# Mutations in a nanobody against UPF0235 protein AMJ83_07350

The target is UPF0235 protein AMJ83_07350 from Bacteria division WOR-3.

Target sequence: MYLRIRVVPRSKQTEIKELAHNHLRVRVLSPPTDNRANKELVAILARYYNKPESSISIKKGLKSRDKLVEIQD

Starting nanobody, numbered sequentially: QVQLVETGGGLVQAGGSLRLSCAASGRDVKILIMAWFRQAPGTEREFVALITAHGNTSYADSVKGRFVISRDNDKNMAYLQMNSLKSEDTAIYYCGASALFSARDERTVKMYKYWGQGTQVTVSS

Predicted complex (target, then binder):
Amino acid sequence: MYLRIRVVPRSKQTEIKELAHNHLRVRVLSPPTDNRANKELVAILARYYNKPESSISIKKGLKSRDKLVEIQD
Amino acid sequence: QVQLVETGGGLVQAGGSLRLSCAASGRDVKILIMAWFRQAPGTEREFVALITAHGNTSYADSVKGRFVISRDNDKNMAYLQMNSLKSEDTAIYYCGASALFSARDERTVKMYKYWGQGTQVTVSS
Repeated sequence: MYLRIRVVPRSKQTEIKELAHNHLRVRVLSPPTDNRANKELVAILARYYNKPESSISIKKGLKSRDKLVEIQD
Repeated sequence: QVQLVETGGGLVQAGGSLRLSCAASGRDVKILIMAWFRQAPGTEREFVALITAHGNTSYADSVKGRFVISRDNDKNMAYLQMNSLKSEDTAIYYCGASALFSARDERTVKMYKYWGQGTQVTVSS
């Protein structure tokens, strides 16, 4: 399945809010262009969806606040 | 708005089992994080277990291996199966719900906007 993610960087905590079906706002600690922000995103999505991190990949927007993310079943 | 109603509380002997239910009704209830908290006399409301809208679970150390949280999104229900009950499990059990998932605060009362009225669980020896 595919998720549209709006990343809010430099937040005080990591946080997910579902805005609509498969459309999330995700707060992360790191700056938006930092590889650590992408790792934080994958980690919190894995927890939220109860999926292995290896099943989660950023398909578009690797250096953007607007990302397309795939979770393989 | 979201309403939560707990059922399934009661009196049970130590070592016994009990299943609590939380019925959720209202807007967007299928995307809520659902949790159970409990409060014994003279204590603060403490975290018991949570389940995300997508099936990830977390438990307080005091209940791990004895309690199982689950949900049925077709029926908008969350459940707490309580096994091997002890006298220290005696409390009012509250169902809570949140639209936000937080890695830091997921176990805190402040994270949960919606609450039921509570159901009493009493474990006798």

All structures and binding effects described here come from computation, not measurement.

## Around the target helix at Arg47 and Tyr48

Step 1 combines p.Asn56Arg and p.Glu106Val. The binder's Asn56, in CDR2, hydrogen-bonds to the backbone of target Arg47 and rests against Arg47 and Asn50, while Glu106, in CDR3, forms a salt bridge with Arg47. The pair appears unfavorable to predicted binding, and no reliable binding geometry emerges. Removing an acid and adding a base near Arg47 may be electrostatically costly.

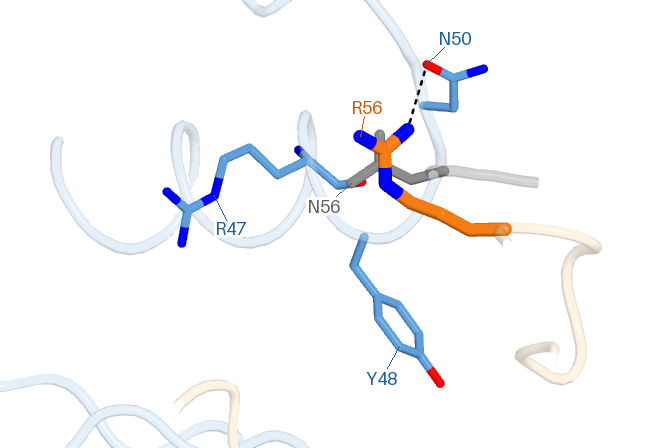
Binder p.Asn56Arg beside target Arg47, Tyr48 and Asn50, with the old side chain gray, the new one orange and target residues blue. Each close-up shows one of several predicted models, with close polar atoms joined by dashes; the text follows the consensus of the predictions, so the two can differ.

Step 2 introduces p.Thr52Ala and p.Asn56Val, replacing the same asparagine and a CDR2 threonine that contacts target Tyr48 and hydrogen-bonds to its backbone. Carrying both, the binder is expected to attach far less firmly. Its placement becomes uncertain, perhaps because neither new side chain can hydrogen-bond to the end of the helix.

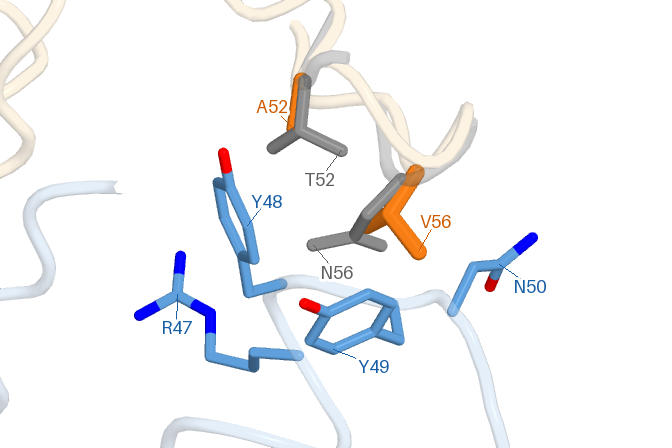
Binder p.Thr52Ala and p.Asn56Val, overlaid on the earlier pose, near target Arg47, Tyr48 and Asn50.

Step 3 applies p.Asn56Gln and p.Glu106Ala to the two binder residues that bond with target Arg47. Predicted affinity falls sharply, again without a dependable model of the complex. Glutamine keeps the amide, so its extra length, the missing acid or both may be responsible.

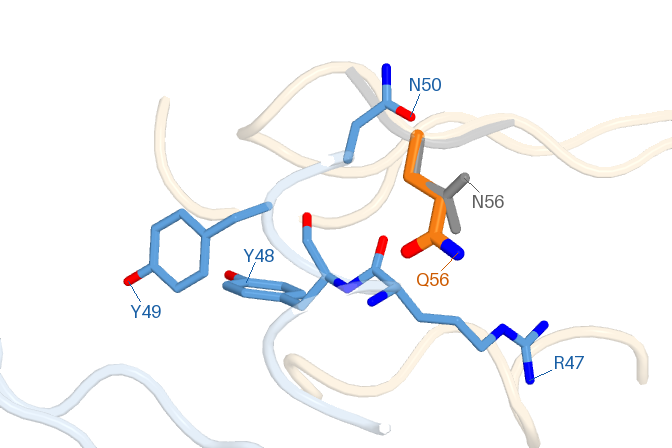
Binder p.Asn56Gln, overlaid on the earlier pose, near target Arg47, Tyr48 and Asn50.

Step 4 pairs p.Ile33Leu in CDR1 with p.Leu100Phe in CDR3, where the old residues touch target Tyr48 and Lys17, respectively. These seem inconsequential for predicted binding, and the starting design remains the running best. Leu33 has no stable contact, whereas Phe100 spans target Glu15 and Lys17. Binder Lys30 gains a salt bridge to Glu18, but Ser102 loses its hydrogen bond to Gln13, so gains and losses may cancel.

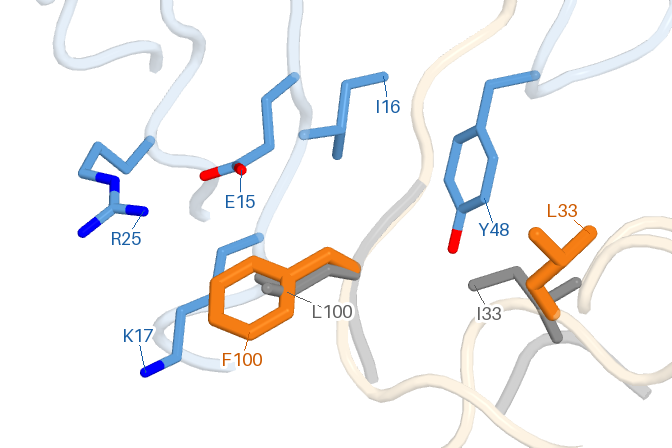
Binder p.Ile33Leu and p.Leu100Phe with target Glu15, Lys17 and Tyr48.

Step 5 returns to the binder's partners of Arg47 with p.Asn56Thr and p.Glu106Gly. This variant is expected to attach much less firmly and cannot be placed with confidence. Every variant lacking Glu106 has fared poorly, which suggests that the salt bridge helps anchor the starting design, although position 56 always changes alongside it.

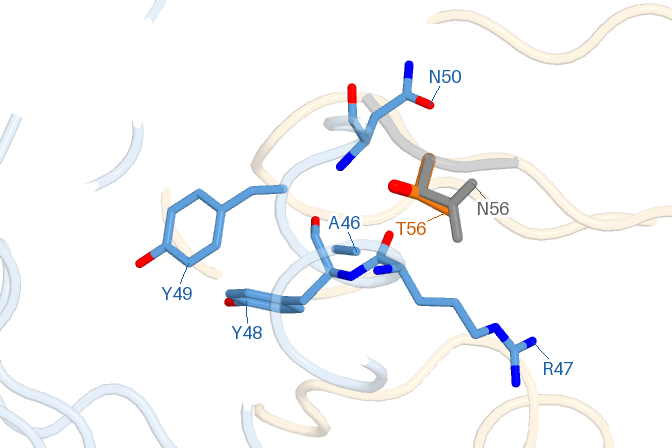
Binder p.Asn56Thr, overlaid on the earlier pose, near target Arg47, Tyr48 and Asn50.

Step 6 tests p.Ile33Val and p.Gly55Ala. Binder Ile33 lies against target Tyr48, and Gly55 only grazes Asn50. Computed affinity holds roughly steady, and neither mutation is kept. Val33 scarcely reaches Tyr48, Ala55 makes no lasting contact, and binder Ala103 gains a backbone hydrogen bond to Arg47. As in step 4, the contact from position 33 looks dispensable.

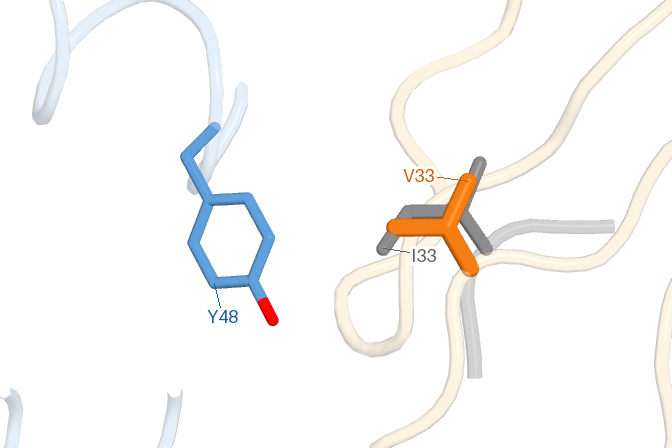
Binder p.Ile33Val beside target Tyr48.

## Between the target strand and helix

Step 7 makes p.Phe101Trp and p.Asp105Arg in CDR3. Binder Phe101 pairs its backbone with that of target Ile16 and nestles among Ile16, Ile44, Arg47 and Tyr48, while Asp105 brushes Gln13. The pair appears favorable to predicted binding and enters the running best. Trp101 keeps these contacts except Ile44, and Arg105 hydrogen-bonds to Gln13. Binder Ser102 shifts its hydrogen bond to the Thr14 backbone, and Thr52 loses its bond to Tyr48. The broader indole ring may cover the surface between strand and helix better, though its contribution is not isolated.

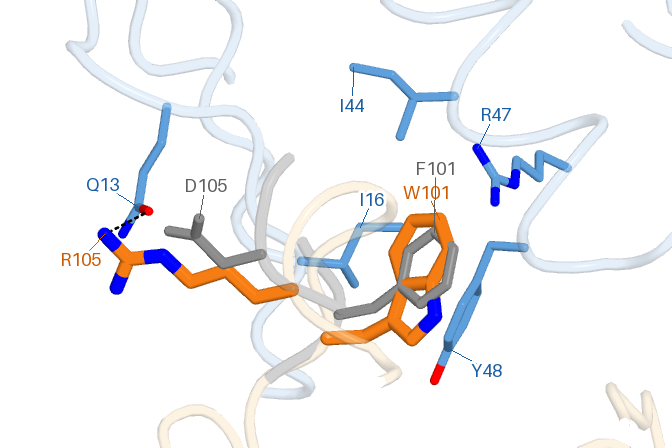
Binder p.Phe101Trp and p.Asp105Arg with target Gln13, Ile16, Ile44, Arg47 and Tyr48.

Step 8 brings in p.Ile31Tyr, at a CDR1 residue touching target Glu18, and p.Arg105Glu, at the residue bonded to Gln13. The binder is expected to attach about as firmly, so the running best stands. Tyr31 extends to target Ala20 and hydrogen-bonds to the His21 backbone, while Glu105 hardly meets Gln13. Either the effects offset each other or neither position matters much.

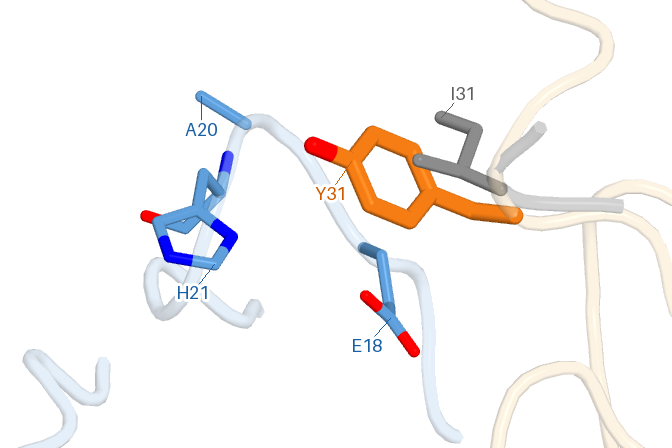
Binder p.Ile31Tyr with target Glu18, Ala20 and His21.

Step 9 combines p.Asn56Val and p.Ser102Ile. Binder Asn56 now hydrogen-bonds to the backbones of target Tyr48 and Tyr49 and leans on Tyr49, and Ser102 bonds to the Thr14 backbone. Predicted affinity rises, and both mutations are carried forward. Val56 stays against Tyr49 and Ile102 settles on Gln13. Binder Ala103 contacts Thr14 and pairs with its backbone, while Arg104 comes close to the similarly charged Arg47. Nonpolar packing apparently compensates for the lost side-chain hydrogen bonds. Val56 also featured in step 2, so its effect probably depends on its partner mutation or the surrounding design.

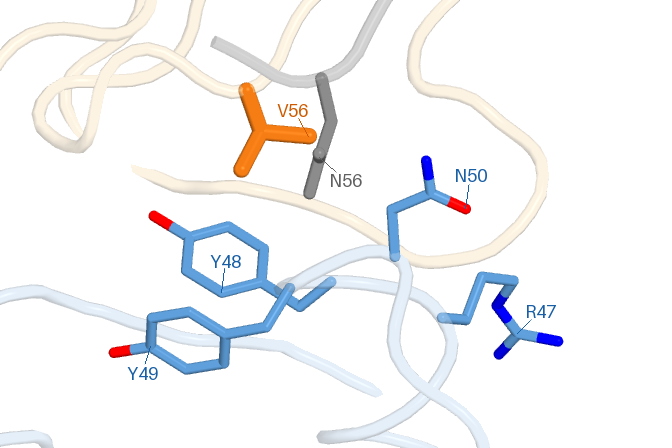
Binder p.Asn56Val near target Arg47, Tyr48, Tyr49 and Asn50.

Step 10 introduces p.Ile31His and p.His54Ile. Both old residues touch target Glu18; His54, in CDR2, also hydrogen-bonds to it and lies against Tyr48 and Tyr49. The pair seems strongly unfavorable to predicted binding. His31 reaches Glu18 and Ala20, while Ile54 keeps the tyrosines but loses Glu18. Since position 31 tolerated a ring in step 8, the likelier cause is the loss of His54, which can both pack and hydrogen-bond.

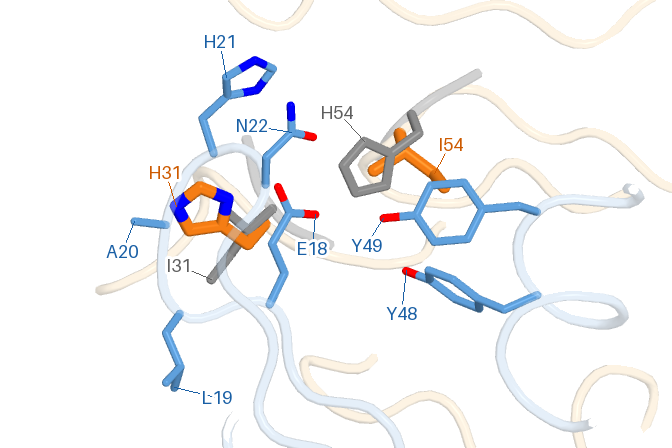
Binder p.Ile31His and p.His54Ile with target Glu18, Ala20, Tyr48 and Tyr49.

## CDR3 and the target stretch from Gln13 to Ala20

Step 11 applies p.Trp101Phe and p.Ile102Val. Binder Trp101 covers target Ile16, Arg47 and Tyr48, and Ile102 touches Gln13. Carrying these smaller residues, the binder is predicted to attach far less firmly. Phe101 retains the backbone pairing but trades packing on Ile16 for Ile44, and Val102 still meets Gln13. Shrinking two neighbors together may leave the loop less snug.

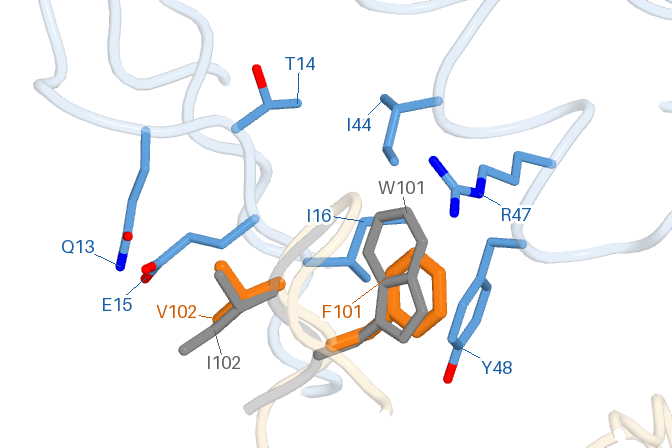
Binder p.Trp101Phe and p.Ile102Val with target Gln13, Ile16, Ile44, Arg47 and Tyr48.

Step 12 replaces the same tryptophan through p.Trp101Tyr and adds p.Arg105Ser, at a residue that now only skims target Gln13. Modelled affinity falls. Tyr101 keeps Ile16 and Tyr48 but no longer reaches Arg47, and Ser105 has no persistent contact. As Arg105 was already peripheral, the smaller ring is the more plausible cause.

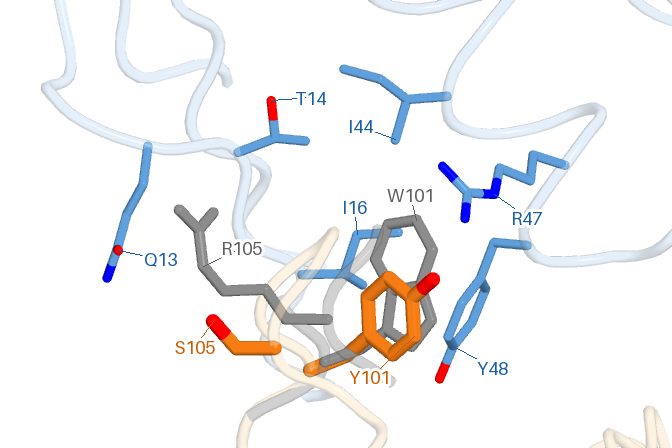
Binder p.Trp101Tyr and p.Arg105Ser with target Gln13, Ile16, Arg47 and Tyr48.

Step 13 pairs p.Ile31Val with p.Ala103Pro. Binder Ile31 touches target Glu18, and Ala103 rests on Thr14 with a hydrogen bond between their backbones. These appear favorable to predicted binding and join the running best. Val31 contacts both Glu18 and Ala20, while Pro103, lacking an amide hydrogen, keeps the packing without the bond. Proline may stiffen CDR3 in a suitable shape. Reaching Ala20 is unlikely to suffice, since Tyr31 and His31 did so too.

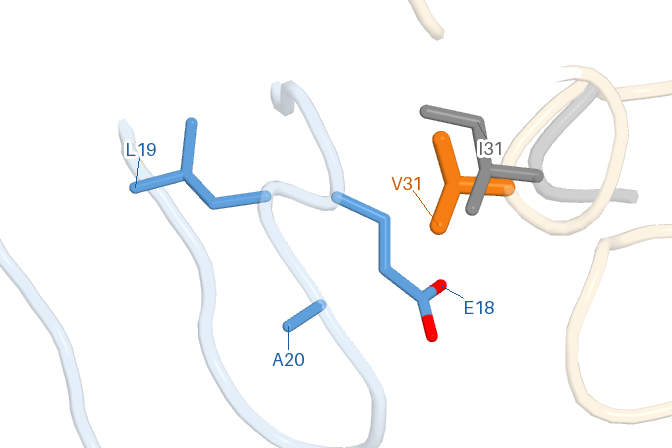
Binder p.Ile31Val with target Glu18, Leu19 and Ala20.

Step 14 makes two reversions, p.Val31Ile and p.Trp101Phe, at the residues covering target Glu18 and Ala20 and target Ile16, Arg47 and Tyr48, respectively. The binder is expected to attach less firmly. Ile31 loses Ala20 and Phe101 loses Arg47, and a new hydrogen bond from binder His54 to Tyr49 apparently fails to offset the reduced packing.

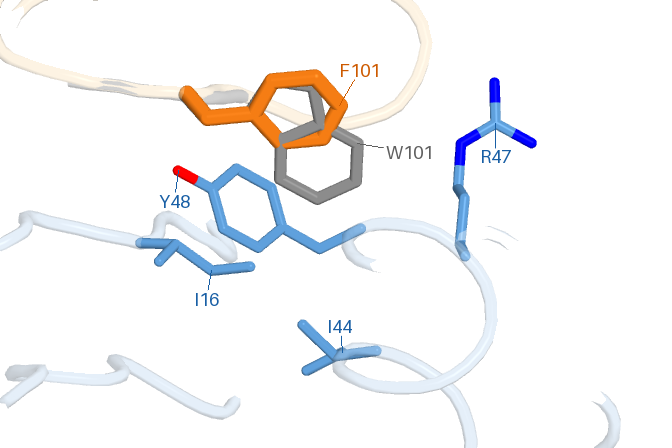
Binder p.Trp101Phe with target Ile16, Ile44, Arg47 and Tyr48.

Step 15 tests p.Pro103Ile and p.Arg104Gly. Binder Pro103 sits on target Thr14, and Arg104 lies near the positive charge of Arg47. Predicted affinity drops steeply. Ile103 restores the backbone bond to Thr14 and Gly104 removes the charge clash, yet Trp101 loses its contact with Arg47. The contacts alone explain this poorly; exchanging a proline and adding a glycine may make the loop too flexible.

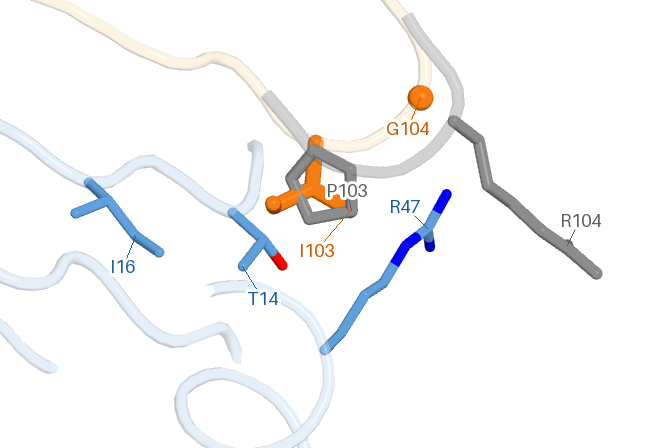
Binder p.Pro103Ile and p.Arg104Gly with target Thr14, Ile16 and Arg47.

Step 16 combines p.Ala99Thr and p.Trp101Phe. Binder Ala99 lightly touches target Ile16, Lys17 and Glu18, and Trp101 spans Ile16, Arg47 and Tyr48. The pair seems unfavorable to predicted binding. Thr99 stays as marginal as alanine, while Phe101 again misses Arg47, which points toward the loss of tryptophan.

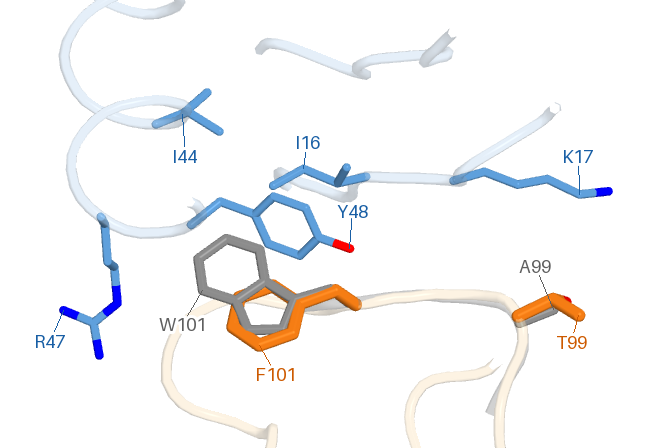
Binder p.Ala99Thr and p.Trp101Phe with target Ile16, Lys17, Arg47 and Tyr48.

## The interface as a whole

The best design overall is that of step 13, which carries p.Ile31Val, p.Asn56Val, p.Phe101Trp, p.Ser102Ile, p.Ala103Pro and p.Asp105Arg. Its interface is modelled with confidence, and it is predicted to bind far better than the starting nanobody.

Final sequence: QVQLVETGGGLVQAGGSLRLSCAASGRDVKVLIMAWFRQAPGTEREFVALITAHGVTSYADSVKGRFVISRDNDKNMAYLQMNSLKSEDTAIYYCGASALWIPRRERTVKMYKYWGQGTQVTVSS

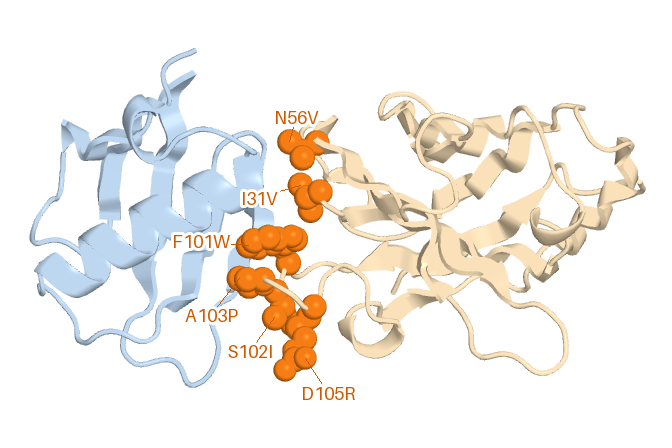
The final complex, with the target pale blue, the binder pale orange and side chains that differ from the start as orange spheres.

The predictions favor a binder that bridges the target's strand and helix with tryptophan at position 101, pairing with the Ile16 backbone and covering Ile16, Arg47 and Tyr48. Every replacement of that tryptophan lowers predicted binding, though always alongside another mutation. Around it, they favor nonpolar side chains: Ile102 on target Gln13, Pro103 on Thr14, Val56 on Tyr49 and Val31 on Glu18 and Ala20, with Leu100 retained over Glu15 and Lys17. Position 54 appears to want a ring that can also hydrogen-bond, as histidine does beside Tyr48 and Tyr49, whereas positions 33 and 105 look more permissive.

The predictions argue against smaller rings at 101, a purely aliphatic residue at 54 and loosening the loop at 103 and 104, even to relieve a charge clash. They also discourage replacing Asn56 together with Thr52 or Glu106 in the starting design, where those polar contacts seem to hold the binder against the helix.